Designing a nanobody against a putative quinol monooxygenase

The target is a putative quinol monooxygenase from Alphaproteobacteria. Its site combines helices bearing aromatic and charged side chains with nonpolar residues from neighbouring strands and loops.

Target sequence: MVSLMAIIRCKPGSVETVLGALLAVGDYVKAHEAGTLDYVVIRSTDDPSILITQERFADAAAMTAHNDGDGSKAFFSATIGLLGEVTVHVGDVVNAVSAKR

Starting nanobody: QVQLAETGGGLVQPGGARTLSCAASESIDIFVFAGWYRQAPGKPRELVAEINLLGIKKYGDSLKGRFTISRDNAANTVNLQMNNLAPEDTALYYCNAILYTDDEFEDYWGQGTQVTVSS

A model of the two together, with the target as the first chain:
Amino acid sequence: MVSLMAIIRCKPGSVETVLGALLAVGDYVKAHEAGTLDYVVIRSTDDPSILITQERFADAAAMTAHNDGDGSKAFFSATIGLLGEVTVHVGDVVNAVSAKR
Amino acid sequence: QVQLAETGGGLVQPGGARTLSCAASESIDIFVFAGWYRQAPGKPRELVAEINLLGIKKYGDSLKGRFTISRDNAANTVNLQMNNLAPEDTALYYCNAILYTDDEFEDYWGQGTQVTVSS
């Protein structure tokens, strides 16, 4: 399993538009992407202009299908010119534990 | 209307290195995808490297670890660093960019630059 984390600093005044575009990606993932196992959108509490995604894929091919797919293309078209600094890390999942609640 | 111009090709010894540069007539921050493809004689064109709007990089299966794609905003270029070159890397290398304008994704290609790895 492969994980991707994106840390997106939105340009001034853009955060709500970028957030809406990220949520639309989530809708697309739910409807179309069986290989995208988790897609979590996070708004930073310390800096509301920072949005974070935590994504988990079955394998590298599933991650590629997501990043090249129509959901991601719609995100790119909606956010051109709205993003500041973006940091992305990709890694192999070493361990995953969830407490029941 | 986007024009892409590749530079940096030429003759190189086995084990050598090359940096290819793709200069664009428009700002590279509007490229939703940018990348490098190659075509050897008698072979289909294949992906070498791609970088998207978020900076996520993708490489051809046999090319991991030897090739690195990057954007250089100061020079307005999309660059391919190639290390440890082998005769199998001999090909015409093409720059590609995909933009989103007027509700369409538009695909642009350079004319290519030849890289030749001598024996």

Nothing here comes from an experiment: structures and binding effects alike are computed predictions. Numbering is sequential along each chain. All substitutions are in the nanobody, and each mutant is compared with the reference, the best design so far.

1. Phe33 in CDR1 meets target Lys73 and Phe76, Ile56 in CDR2 meets target Leu4, Asn67 and Val88, and Tyr100 in CDR3 meets target Ser77. What do F33M, I56L and Y100T do together? Result: The mutant is far inferior by the score and cannot be placed reliably. Losing two aromatic rings may matter, but no substitution is isolated.

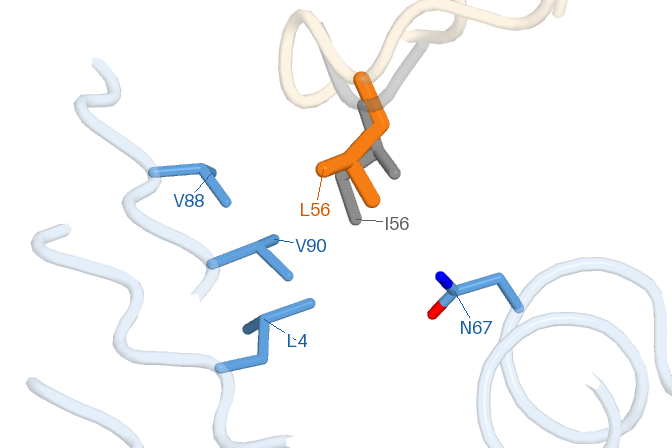
I56L beside target Leu4, Asn67, Val88 and Val90, with the old side chain gray, the new one orange and target residues blue. Throughout, dashed lines are the polar contacts of just the one model drawn; the text follows the consensus of the predictions, so the two can differ.

2. Asn52 rests against target Phe76, Lys58 pairs with target Asp68, and Phe105 contacts target Lys73. How do N52S, K58N and F105N fare? Result: A much weaker binder is expected, with an uncertain binding mode. Removing the salt bridge is one possible cause.

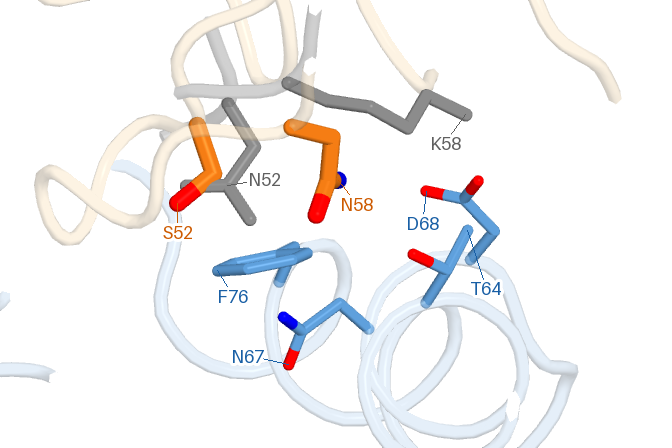
K58N and N52S with target Thr64, Asn67, Asp68 and Phe76.

3. Asp29 in CDR1 has no consistent target contact. Does D29E matter? Result: It is predicted to be damaging, and no dependable complex emerges. The contacts do not explain this.

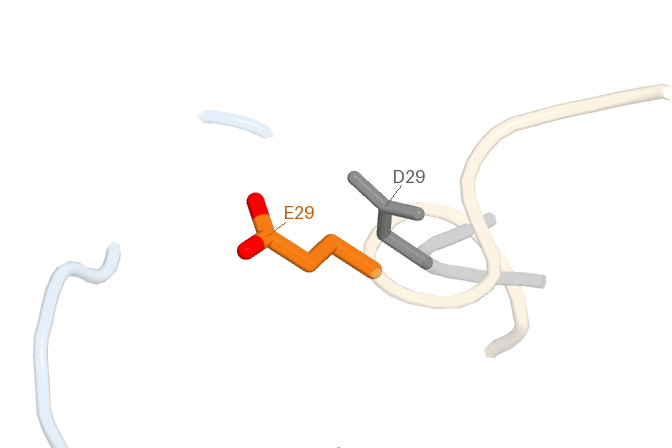
D29E, with no target residue near enough to draw.

4. Val32 touches target Phe76 and Ile80, Ile56 target Leu4, Asn67 and Val88, and Tyr100 target Ser77. What follows from V32A, I56V and Y100I? Result: This mutant is superior by the score and becomes the reference. Ala32 keeps Phe76, Val56 keeps Val88, and Ile100 reaches Lys73. Nanobody Ile100 and Asp102 both gain backbone hydrogen bonds to Ser77. Smaller side chains may collectively let CDR3 settle closer.

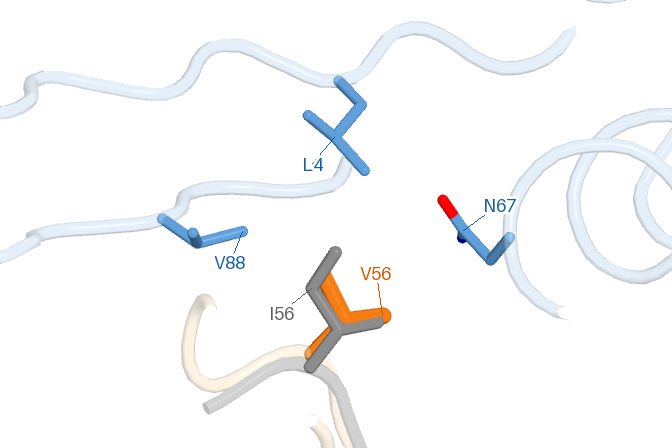
I56V near target Leu4, Asn67 and Val88.

5. Ile30 lies against target Ile80, Leu53 against target Phe76 and Leu83, and Lys58 pairs with target Asp68. What about I30L, L53I and K58V? Result: The set is predicted to be severely damaging, leaving no trustworthy placement. Losing Lys58's charge is again a suspect, though altered branching could contribute.

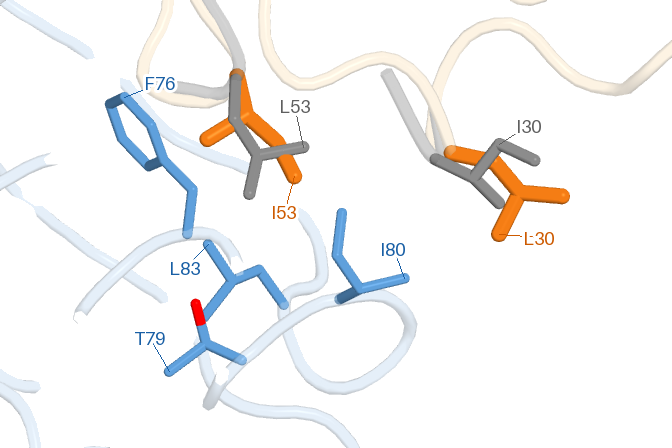
L53I and I30L with target Phe76, Thr79, Ile80 and Leu83.

6. Leu53 and Lys58 have those same partners, while Phe105 only grazes target Lys73. How do L53Y, K58R and F105E compare? Result: The mutant is inferior by the score. Tyr53 adds target Phe75 and a hydrogen bond to the target's Ser72 backbone, Arg58 keeps Asp68 and adds target Thr64, and Glu105 pairs with Lys73. However, nanobody Phe33 and Asn52 lose Phe76, and Leu54 loses target Ile8. The bulkier tyrosine may displace its neighbours.

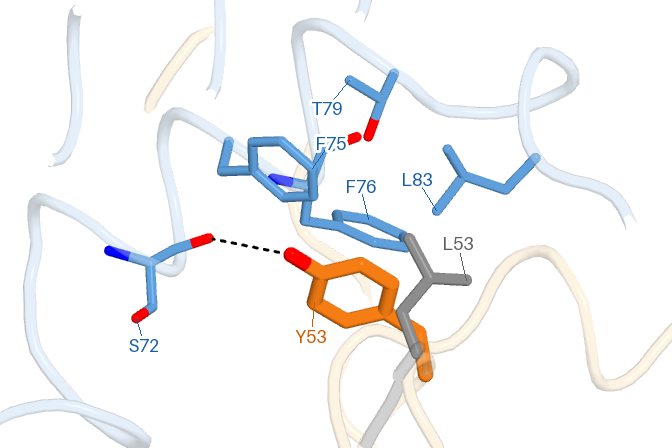
L53Y among target Ser72, Phe75, Phe76, Thr79 and Leu83.

7. Phe105 makes only glancing contact with target Lys73. What does F105E do alone? Result: It is predicted to be advantageous and joins the reference. Glu105 forms a salt bridge with Lys73, which probably suits that charged group better than an underused ring. The previous setback therefore likely involves L53Y, K58R or both.

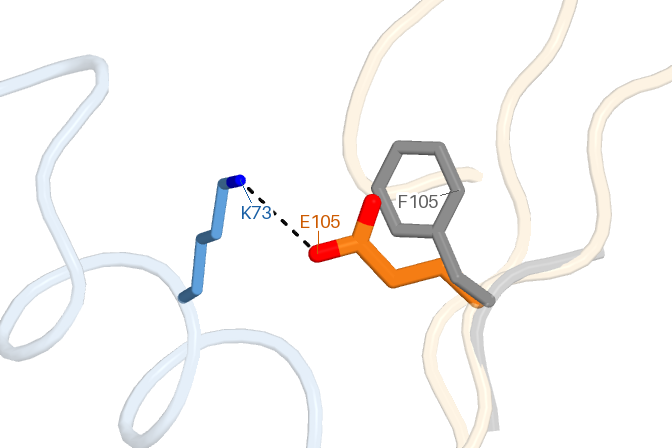
F105E beside target Lys73.

8. Ile30 contacts target Ile80, Ala32 target Phe76, and Leu53 target Phe76 and Leu83. What happens with I30P, A32S and L53W? Result: Binding is expected to be far weaker, and the complex is poorly defined. Proline could distort CDR1, serine adds polarity, and tryptophan may crowd the site; their effects cannot be separated.

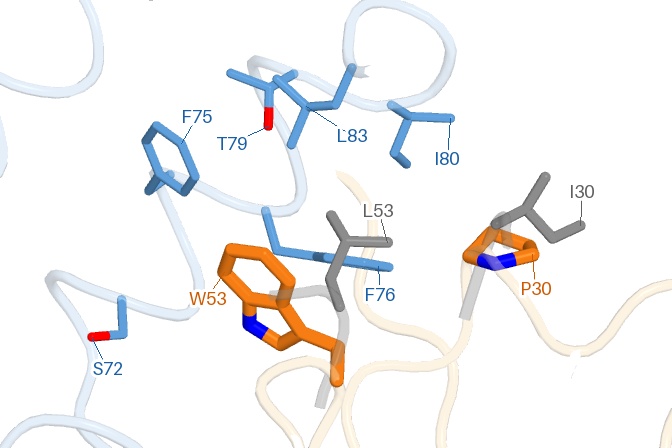
L53W and I30P with target Phe75, Phe76, Ile80 and Leu83.

9. Gly55 and Glu104 lack lasting target contacts, while Asp102 has a backbone hydrogen bond to target Ser77. How do G55L, D102G and E104V fare? Result: A stronger binder is expected, and the reference takes all three. Leu55 reaches target Val86, Gly102 retains the hydrogen bond, and Val104 stays out of contact, while nanobody Val56 loses target Val88. Added nonpolar contact or reduced negative charge could explain the gain.

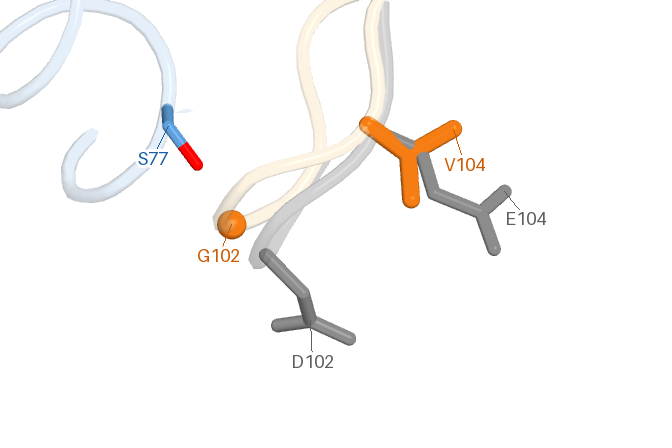
D102G and E104V with target Ser77.

10. Thr101 in CDR3 brushes target Ser77 and Ile80. What does T101I change? Result: It is predicted to be tolerated, scoring about the same, and is not kept. Ile101 only skims Ser77, suggesting a peripheral position.

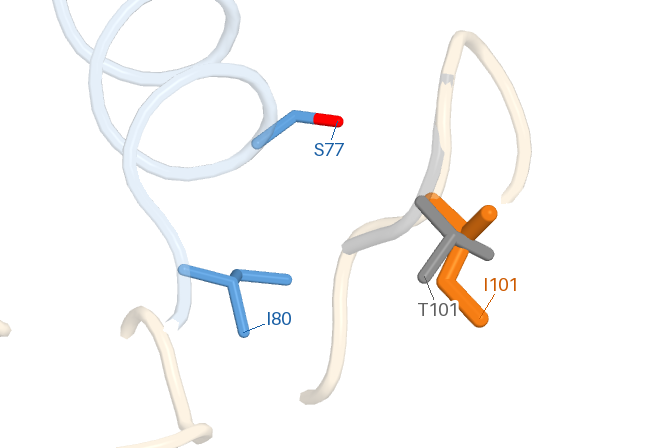
T101I near target Ser77 and Ile80.

11. Ala32 sits against target Phe76. What is the effect of A32D? Result: The mutant is far inferior by the score, without a reliable binding mode. Burying a carboxylate against an aromatic ring is probably costly.

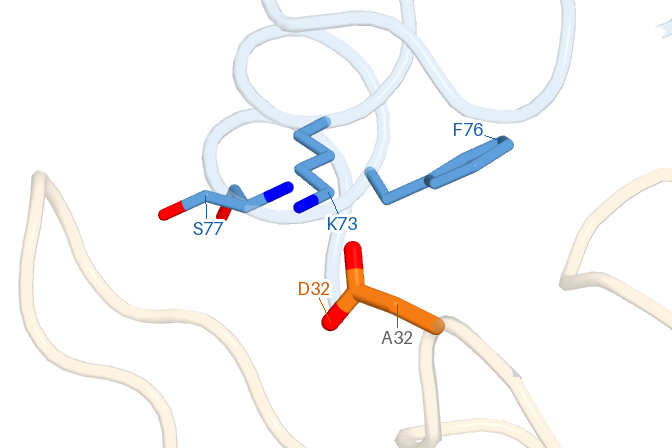
A32D laid onto the reference's pose, with target Lys73, Phe76 and Ser77.

12. Ile30 meets target Ile80, Ala34 has no regular target partner, and Ile100 contacts target Lys73 and bonds to target Ser77. What do I30L, A34L and I100V do? Result: Together they are predicted to be damaging. Leu30 hardly reaches Ile80, Leu34 gains no partner, and Val100 keeps the backbone bond but loses Lys73. Looser packing is a plausible cause.

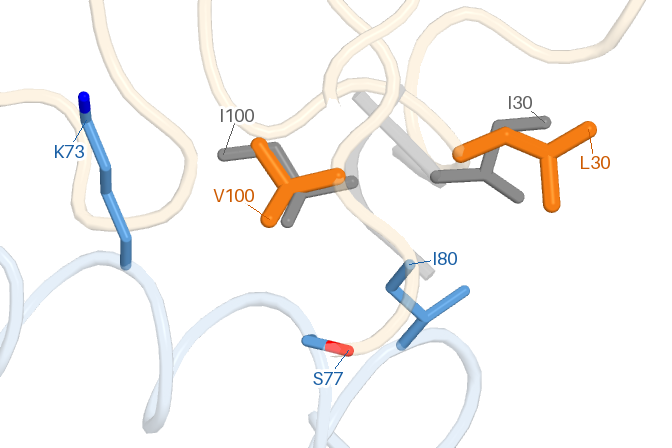
I100V and I30L with target Lys73, Ser77 and Ile80.

13. Leu54 in CDR2 nestles among target Ile8, Phe75, Phe76 and Val86. How does L54E fare? Result: The mutant is expected to be a weaker binder. Glu54 retains the phenylalanines but loses Ile8 and Val86, probably because this oily pocket accommodates charge poorly.

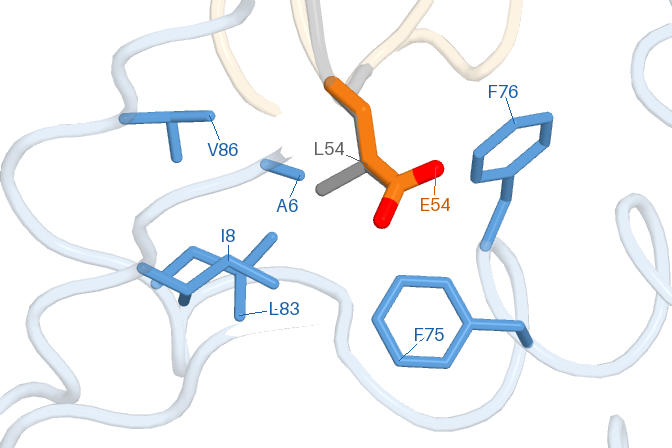
L54E among target Ile8, Phe75, Phe76 and Val86.

14. Phe33 now spans target Asp68, Lys73 and Phe76. What does F33M do alone? Result: By the score, it is inferior. Met33 only brushes Phe76, and nanobody Leu54 loses target Val86, although nanobody Asp29 gains a salt bridge to target Lys11. A flexible chain seems to fill this space less well than the ring.

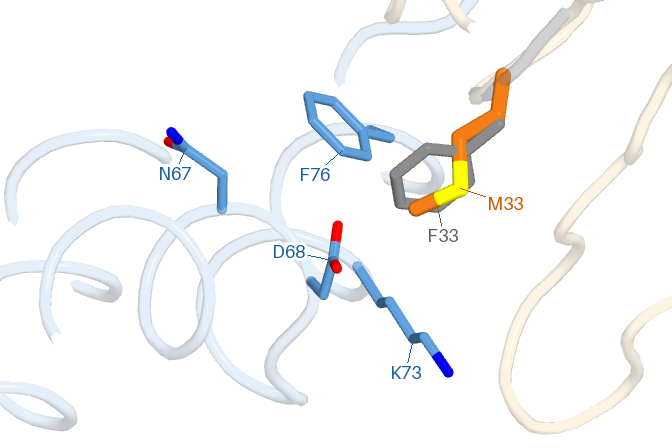
F33M with target Asn67, Asp68, Lys73 and Phe76.

15. With Phe33 against the same partners, what does F33W do? Result: This substitution is predicted to be damaging. Trp33 contacts target Asn67 instead, and nanobody Ile100 loses its bond to target Ser77. The fit apparently depends on ring size as well as aromaticity.

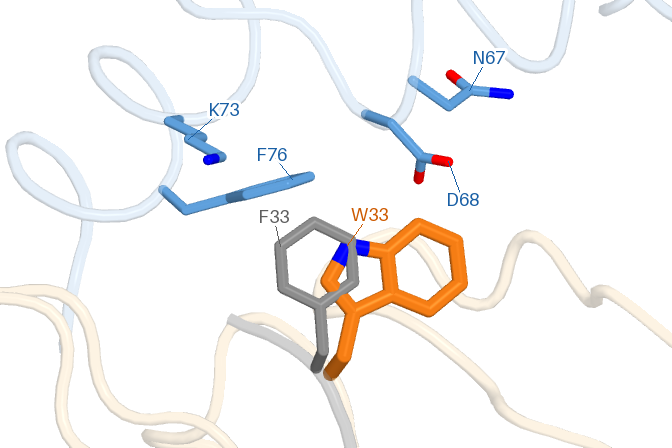
F33W with target Asn67, Asp68, Lys73 and Phe76.

16. Val56 now leans on target Leu4. What follows from V56N? Result: Weaker binding is expected. Asn56 leaves Leu4 to contact and hydrogen-bond with target Asn67, which probably fails to repay the lost nonpolar packing.

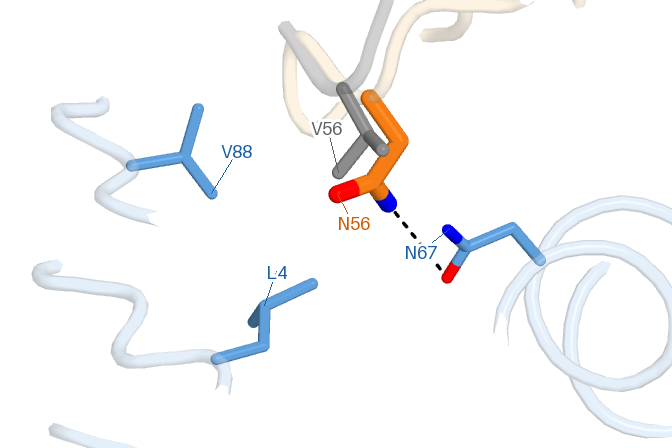
V56N near target Leu4, Asn67 and Val88.

17. Phe33, Leu53 and Leu54 all touch target Phe76, with the leucines also reaching target Leu83 and Val86, respectively. How do F33Y, L53E and L54F compare? Result: This mutant is far inferior by the score and has no credible placement. Charge and extra bulk around Phe76 may both contribute.

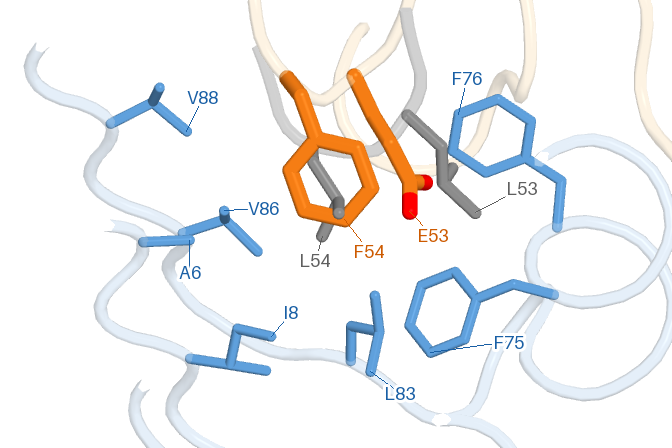
L54F and L53E with target Ile8, Phe75, Phe76, Leu83 and Val86.

The best design is mutant 9, carrying V32A, G55L, I56V, Y100I, D102G, E104V and F105E. It is far superior to the start by the score, and its interface is predicted with confidence.

Final nanobody: QVQLAETGGGLVQPGGARTLSCAASESIDIFAFAGWYRQAPGKPRELVAEINLLLVKKYGDSLKGRFTISRDNAANTVNLQMNNLAPEDTALYYCNAILITGDVEEDYWGQGTQVTVSS

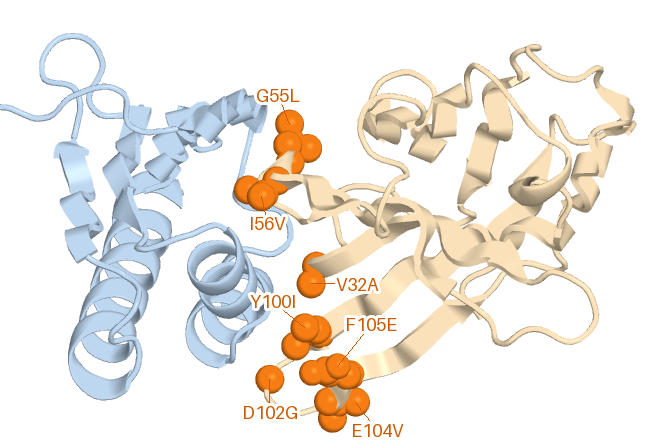
The final complex, with the target pale blue, the nanobody pale orange and side chains that differ from the start as orange spheres.

The predictions favor close, mostly nonpolar packing around target Phe76, supplied by nanobody Ala32, Phe33, Asn52, Leu53 and Leu54. They prefer a small uncharged residue at 32, phenylalanine at 33, and aliphatic side chains at 54 and 56. Nanobody Ile30, Leu53 and Leu55 extend this surface to target Ile80, Leu83 and Val86, though their individual contributions are untested.

At the polar edge, they favor glutamate at 105 for target Lys73. Keeping Lys58 opposite target Asp68 and the backbone bonds from Ile100 and Gly102 to target Ser77 also looks prudent, although that evidence comes from combined changes. The predictions argue against negative charge at 32 or 54, methionine or tryptophan at 33, glutamate at 29, and trading the nonpolar contact at 56 for a hydrogen bond.